# Nanobody substitutions against a PqqD family protein

The target, a PqqD family protein from unclassified Theionarchaea (possibly one domain of it): MRLFVVKTGGRTLRVRKEDFGCAILDRDLYVEGNETVYKVLELFSQGKTLEEAIHILAERENASPEEVRKDVLSLIKMFNDFGWFCEFTETEGE

The starting nanobody: QVQLVESGGGLVQAEGSLRLSCLVSGDTFEIALLGWYRQAPGKQREFVARILRDVLRGYADSVRGRFTISKDNSKKTLYLQMGSLQPEDTAVYYCRLEYLGVYWGQGTQVTVSS

The two are predicted to dock like this:
């Protein structure tokens, strides 16, 4: 899928695959993310929970779920530090 | 303890280009949220661009496609490549670092003449 929408934390993100990863529109903010950002946002767009996304990525990458969990949680922290998912929890929404 | 010094501002004609630099002291450069803000006379300081590690780069809609933020961790230098400059880009540009606190540079003037 080359273009999708992610709705989380009261935001609507429009995401497009790019050679460097992804381009993301958040109203007045244009964001570029790497490949890992793209993969995680794609799974969220499909309604996956944090735990589901971790397991799916571990299967796809042939990696341990424990290592993938560390990477995904670090990415979520970066989203929060960046000001995106400022009130993120383990589950999406309110 | 963190100090930020901007440079590279100046006078440029419309449609021109400039590259701003921000030299950062201290040991948080690589992991901090780094950014550029600008303030035109009589206006509030506004967001221009920001970068977090090598993972996320964000831009205000008014500069997307014209400005590029980047950094060089070995030189502890943040950059803003500004292209297709217009008179409304005229402002003092500030470097910003956020890691457990917020630090600002002194600013560098960019003036775009028509």
């Amino acid at each position: 899928m080359r273009l999708f929408v992610v709705k989380t934390g009261g935001r609507t993100l429009r995401v497009r695959k790019e050679d460097f990863g992804c381009a993301i529109l958040d109203r007045d903010l244009y964001v570029e993310g790497n490949e890992t950002v793209y993969k995680v946002l794609e799974l969220f767009s499909q309604g996956k929970t944090l735990e589901e996304a971790i397991h799916i990525l571990a299967e796809r990458e042939n990696a341990s779920p424990e290592e993938v969990r560390k990477d995904v949680l670090s990415l979520i922290k970066m989203f929060n530090d960046f000001g995106w998912f400022c009130e993120f929890t383990e589950t999406e929404g309110e | 303890q963190v100090q930020l010094v901007e440079s590279g501002g100046g006078l440029v004609q419309a449609e021109g280009s400039l590259r701003l630099s921000c030299l950062v002291s201290g040991d948080t450069f690589e992991i901090a949220l780094l950014g550029w803000y600008r303030q035109a006379p009589g206006k509030q300081r506004e967001f221009v661009a920001r970068i977090l590690r090598d993972v996320l780069r964000g831009y205000a809609d008014s500069v997307r496609g014209r400005f590029t933020i980047s950094k060089d961790n070995s030189k502890k230098t943040l950059y803003l490549q500004m292209g297709s400059l217009q008179p409304e880009d005229t402002a003092v540009y500030y470097c910003r670092l956020e890691y457990l606190g917020v630090y600002w540079g002194q600013g560098t003037q960019v003036t775009v003449s028509s």

The site combines a target strand, Leu29 to Gly33, and its flanking loops with a helical surface that includes Val37, Met78, Phe79 and Phe82. The nanobody's CDR2 pairs with the strand through backbone hydrogen bonds and lays side chains against the helices. Numbering is sequential along each chain, not by an antibody scheme.

All structures and binding outcomes here are computed, not measured. Each mutant is made from the running best and compared with it, and its substitutions carry forward only if it takes that place.

## Mutant 1: L33Y and L56F

What happens when leucines in CDR1 and CDR2 become aromatic through L33Y and L56F?

Prediction: Predicted affinity falls sharply. Leu33 packs against target Phe82, and Leu56 against target Val37, Phe79 and Phe82, but the mutant cannot be placed reliably. The rings may be too bulky, though neither can be blamed individually.

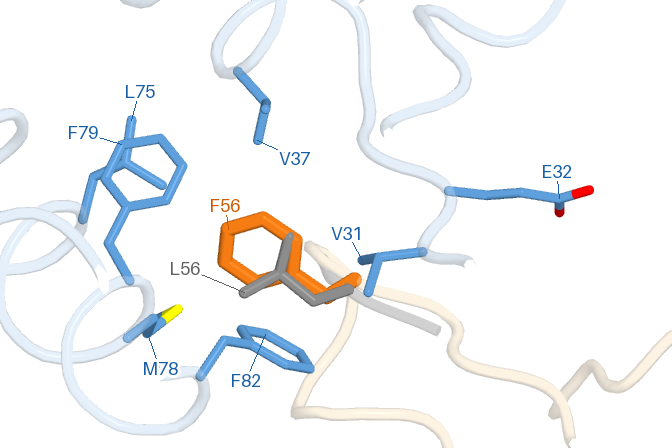
L56F near target Val37, Phe79 and Phe82, with the old side chain gray, the new one orange and target residues blue. Here and below, any dashes link polar atoms that lie close in one sampled model; some don't hold up in repeat predictions, and the text doesn't count them.

## Mutant 2: L33T and L56G

How do smaller residues, L33T and L56G, fare at the same positions?

Prediction: Predicted affinity is far lower, and the binding mode becomes uncertain. Threonine offers target Phe82 less nonpolar surface, while glycine removes the side chain lying among target Val37, Phe79 and Phe82. Lost hydrophobic packing is a plausible cause.

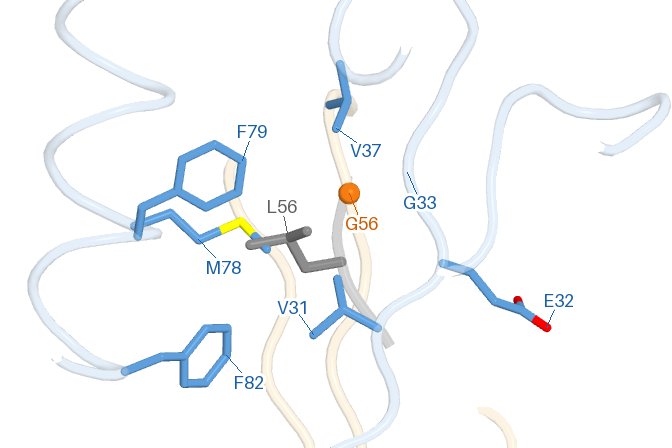
L56G near target Val37, Phe79 and Phe82.

## Mutant 3: D54H and V55Q

What follows from changing neighboring CDR2 residues with D54H and V55Q?

Prediction: The pair is predicted to weaken binding greatly. Asp54 only grazes target Asn34, while Val55 makes a backbone hydrogen bond to it and packs against target Met78. No dependable complex emerges, perhaps because polar glutamine suits the methionine poorly or histidine disturbs the loop.

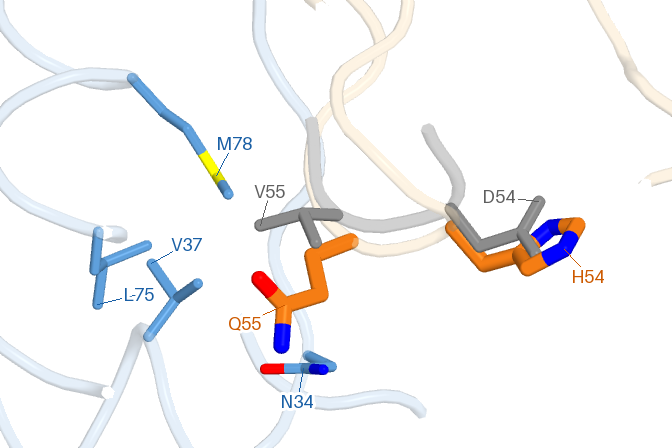
V55Q and D54H near target Asn34 and Met78.

## Mutant 4: R50K and R53E

What is the effect of replacing two CDR2 arginines through R50K and R53E?

Prediction: Predicted affinity rises, and this mutant becomes the running best. Like the arginine before it, Lys50 packs against target Phe82 and hydrogen-bonds to its backbone. Glu53 likewise keeps the packing against target Met78. These unchanged contacts do not explain the gain, which belongs to the pair.

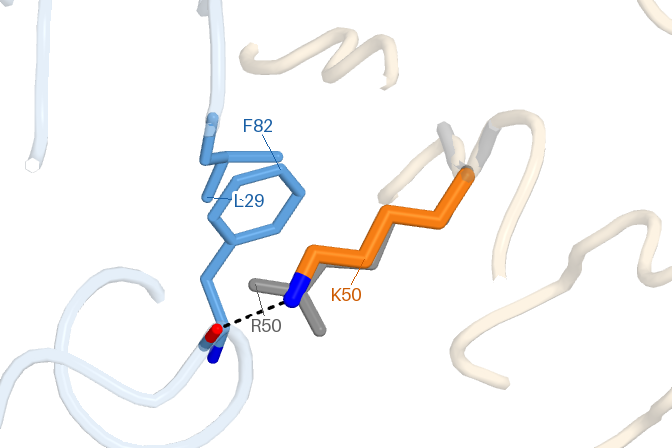
R50K near target Leu29 and Phe82.

## Mutant 5: L52P and Y59V

How does CDR2 respond to L52P and Y59V?

Prediction: The mutant scores far below the running best. Leu52 packs against target Met78 and Phe82, and Tyr59 both covers target Tyr30 and pairs with its backbone. The new complex is too uncertain to interpret, but proline could distort the loop, and valine lacks a broad aromatic face.

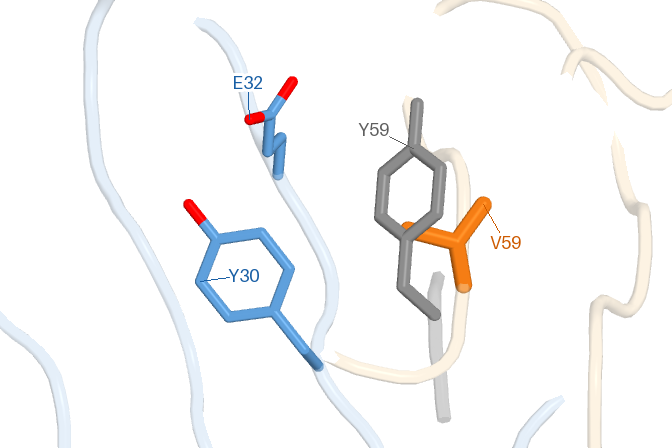
Y59V near target Tyr30 and Glu32.

## Mutant 6: E53Q and Y59D

What if E53Q removes a negative charge from CDR2 while Y59D adds one?

Prediction: Predicted affinity decreases steeply, with no trustworthy pose. Glutamine could in principle pack against target Met78 as Glu53 does. Aspartate, however, gives up the ring against target Tyr30 and may be repelled by target Glu32, although its effect is not isolated.

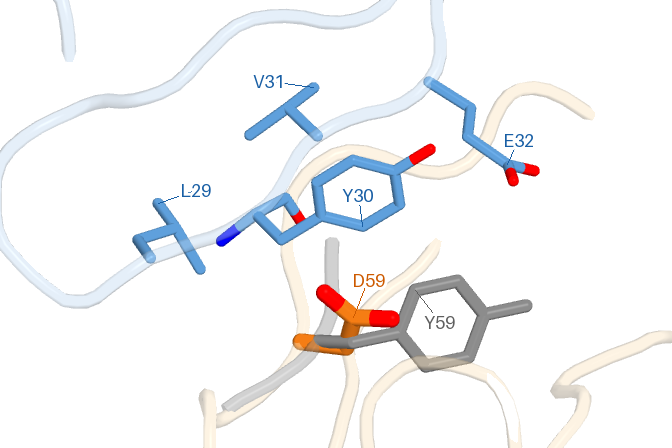
Y59D, overlaid on the earlier design's pose, near target Tyr30 and Glu32.

## Mutant 7: Y59W

What does a larger ring, Y59W, do in CDR2?

Prediction: Predicted affinity increases greatly, making this the running best. Trp59 keeps the backbone bond and packing with target Tyr30, and its broader ring also reaches target Glu32, which probably helps. Elsewhere, Leu56 gains contact with target Met78, while target Phe82 loses its packing with Leu33 and its hydrogen bond from Lys50.

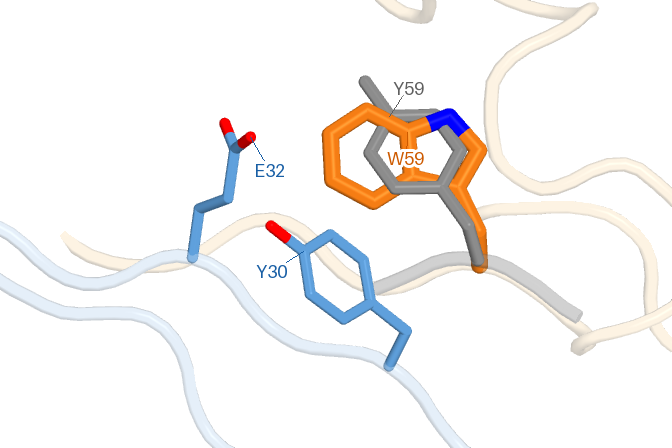
Y59W near target Tyr30 and Glu32.

## Mutant 8: E53R

What comes of restoring the original CDR2 arginine with E53R?

Prediction: Predicted affinity is lower. Both side chains pack against target Met78, so the contacts offer no explanation. Charge may matter, and the result suggests that R53E contributes to the gain in mutant 4.

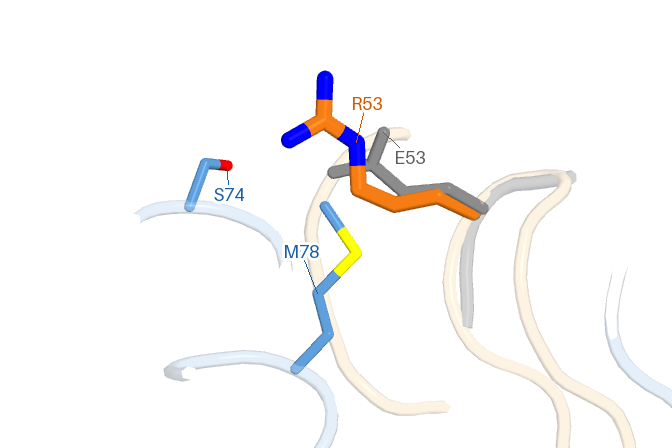
E53R near target Ser74 and Met78.

## Mutant 9: L52Q and R57N

How do two amide side chains, L52Q and R57N, perform in CDR2?

Prediction: Together they are predicted to weaken binding considerably. Leu52 contacts target Met78, Asp81 and Phe82, whereas Gln52 retains only Met78. Asn57 keeps the backbone bond to target Glu32 but loses the salt bridge Arg57 makes with it in the running best. Either loss could outweigh a new contact between Leu56 and target Val31.

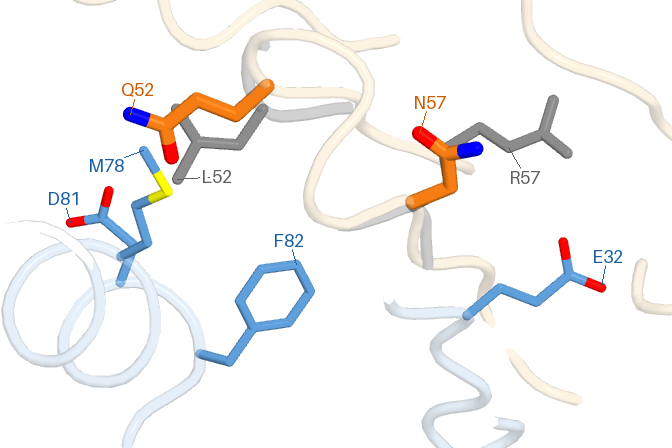
R57N and L52Q near target Glu32, Met78, Asp81 and Phe82.

## Mutant 10: G58L

What happens when G58L adds a side chain to CDR2?

Prediction: Predicted affinity falls a long way. Gly58 only brushes the target strand and Phe82, while Leu58 packs against target Val31 and Phe82. However, Lys50 and Leu52 lose target Phe82, and Glu53 loses target Met78. The leucine seems to wedge the loop away from the helix.

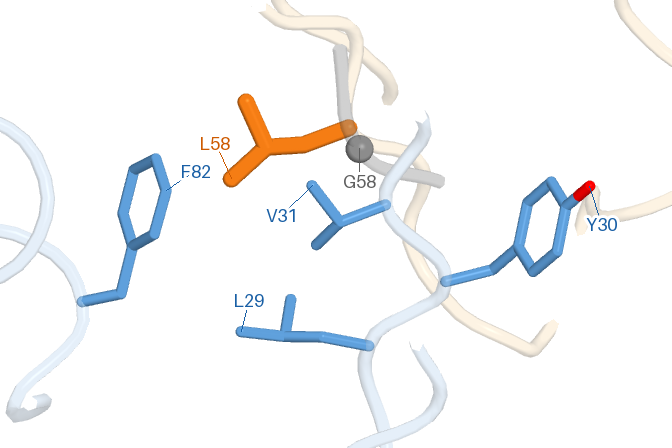
G58L near target Leu29, Tyr30, Val31 and Phe82.

## Mutant 11: D54A

What does trimming a CDR2 aspartate with D54A do?

Prediction: This mutant scores far below the running best. Either residue makes only marginal contact with target Asn34. Yet Leu56 loses target Met78, while Leu33 regains its packing on target Phe82 and Lys50 its hydrogen bond there, reversing shifts seen with Y59W. Asp54 may therefore act indirectly, by shaping the loop.

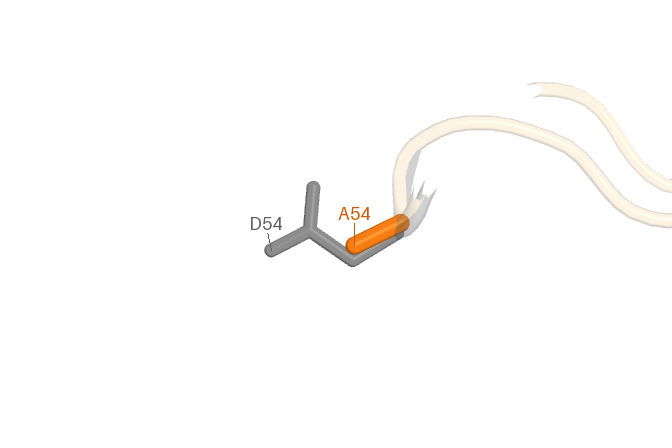
D54A, with no target residue close enough to be drawn.

## Mutant 12: E53D and D54G

What results from shortening adjacent CDR2 residues through E53D and D54G?

Prediction: Predicted affinity is much lower, and the nanobody has no reliable placement. Aspartate keeps the charge of Glu53 but has less reach toward target Met78. Glycine, replacing an aspartate that scarcely meets target Asn34, may loosen the loop.

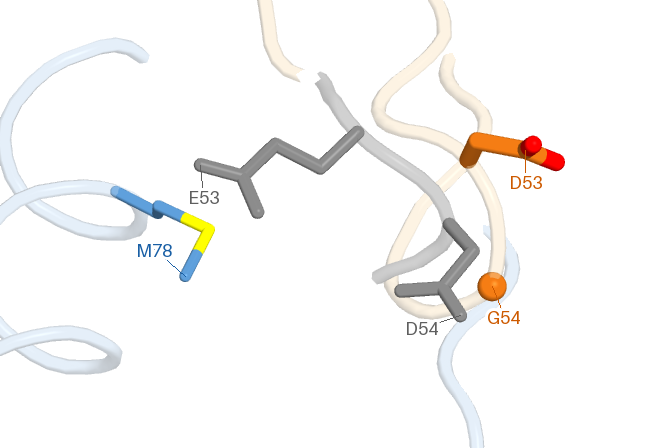
D54G and E53D near target Met78.

## Mutant 13: L33M and G58L

How does G58L behave alongside L33M in CDR1?

Prediction: Predicted affinity decreases sharply. Position 33 trades target Asp81 for Met78, and binder Glu98 comes near the like-charged Asp81. Leu58 again packs against target Val31 and Phe82, with the same losses at binder positions 50, 52 and 53. Methionine apparently cannot offset that crowding.

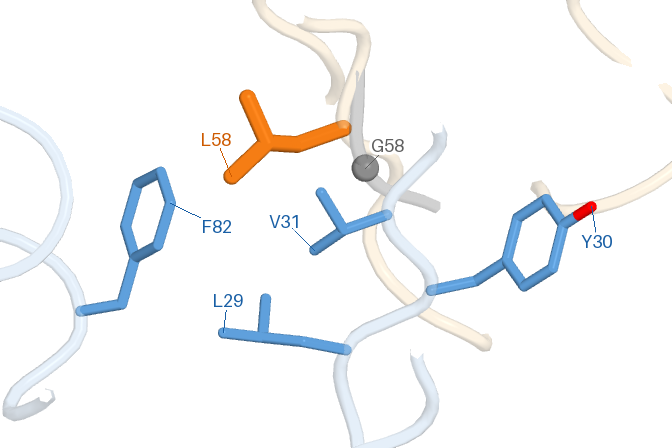
G58L near target Val31 and Phe82.

## Mutant 14: R57K

What is the effect of exchanging one positive CDR2 residue for another, R57K?

Prediction: The substitution is predicted to weaken binding substantially. Lys57 keeps the backbone bond to target Glu32, but the salt bridge disappears. Charge alone seems insufficient, and arginine's longer reach and forked tip probably suit this carboxylate better.

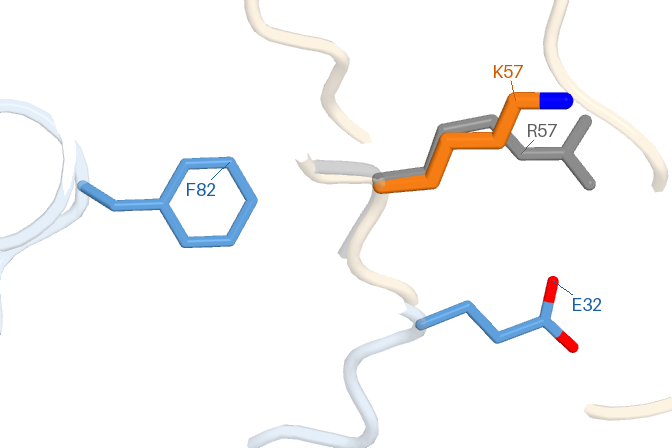
R57K near target Glu32 and Phe82.

## Mutant 15: L56V

How does shortening a CDR2 leucine with L56V turn out?

Prediction: Predicted affinity falls steeply, and the pose becomes doubtful. Leu56 sits against target Val37, Met78, Phe79 and Phe82. Valine is also hydrophobic, but it is shorter and branches nearer the backbone, so it probably cannot fill this pocket.

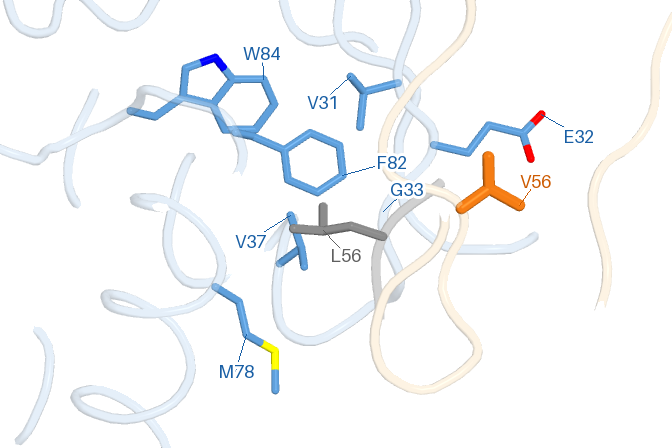
L56V, overlaid on the earlier design's pose, near target Val37, Met78 and Phe82.

## Mutant 16: L52V and L56D

What follows when L52V and L56D replace both CDR2 leucines?

Prediction: The pair scores far below the running best and yields no credible complex. Valine may fall short of target Met78, Asp81 and Phe82, which Leu52 reaches. Aspartate would bring a charge into the nonpolar pocket that Leu56 occupies, which is usually costly.

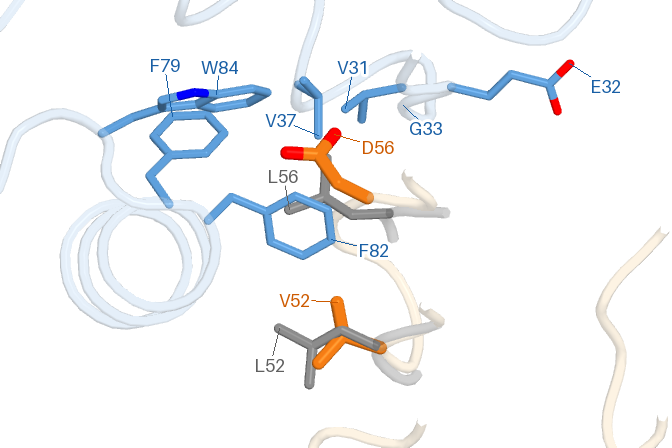
L56D and L52V, overlaid on the earlier design's pose, near target Val37, Phe79 and Phe82.

## Mutant 17: K50R and R57K

What if lysine and arginine trade places in CDR2 through K50R and R57K?

Prediction: Predicted affinity is far lower. Arg50 packs against target Phe82 as lysine does, while Lys57 again keeps the backbone bond to target Glu32 without the salt bridge. R57K alone causes a large drop, so this says little about position 50.

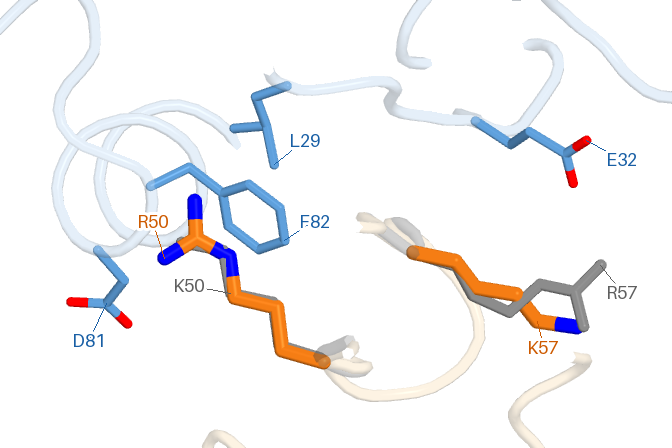
R57K and K50R near target Glu32 and Phe82.

## Mutant 18: L52F

What does an aromatic residue, L52F, do in CDR2?

Prediction: Predicted affinity decreases greatly. Phe52 still packs against target Met78 but loses leucine's contacts with target Asp81 and Phe82. The rigid ring probably fits this helical surface less closely.

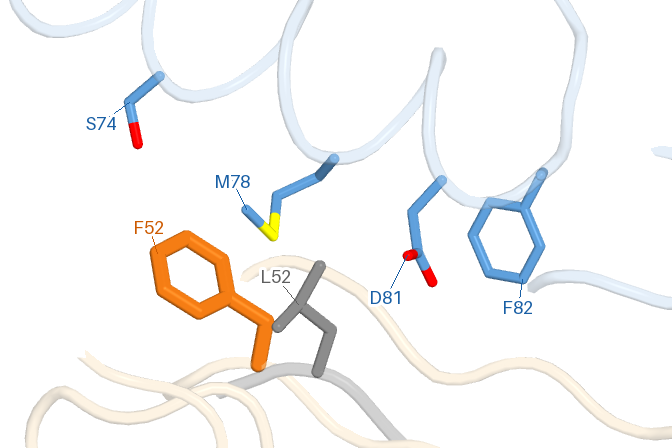
L52F near target Met78, Asp81 and Phe82.

## The resulting design

The overall best is mutant 7, carrying R50K, R53E and Y59W. Its interface is modelled confidently, and its predicted affinity is far higher than the starting nanobody's.

Its sequence: QVQLVESGGGLVQAEGSLRLSCLVSGDTFEIALLGWYRQAPGKQREFVAKILEDVLRGWADSVRGRFTISKDNSKKTLYLQMGSLQPEDTAVYYCRLEYLGVYWGQGTQVTVSS

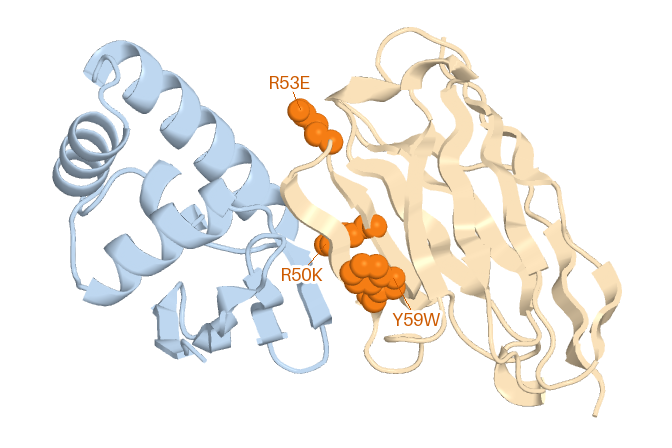
The whole final complex, with the target pale blue, the binder pale orange and side chains that differ from the start as orange spheres.

## What this target wants from a binder

The predictions favor a binder that pairs with the target strand while fitting closely against the helices. Along the strand and its flanks, binder positions 55, 57, 59 and 61 make backbone hydrogen bonds to target Asn34, Glu32, Tyr30 and Asp28, respectively. Tryptophan is favored at 59 to cover target Tyr30 and Glu32, and arginine at 57 for its salt bridge to Glu32.

Against the helices, the predictions favor leucine at 56, among target Val37, Met78, Phe79 and Phe82, and leucine at 52, across target Met78, Asp81 and Phe82. Glutamate is preferred to arginine at 53, while the benefit of Lys50 is never isolated. Gly58 appears to allow close approach, and Asp54 seems to support the loop despite hardly contacting the target.

The changes to avoid, on these predictions, are bulk at 58, lysine at 57, alanine at 54, phenylalanine at 52 and valine at 56. Even a substitution that preserves charge or hydrophobicity can lower predicted affinity when its shape differs.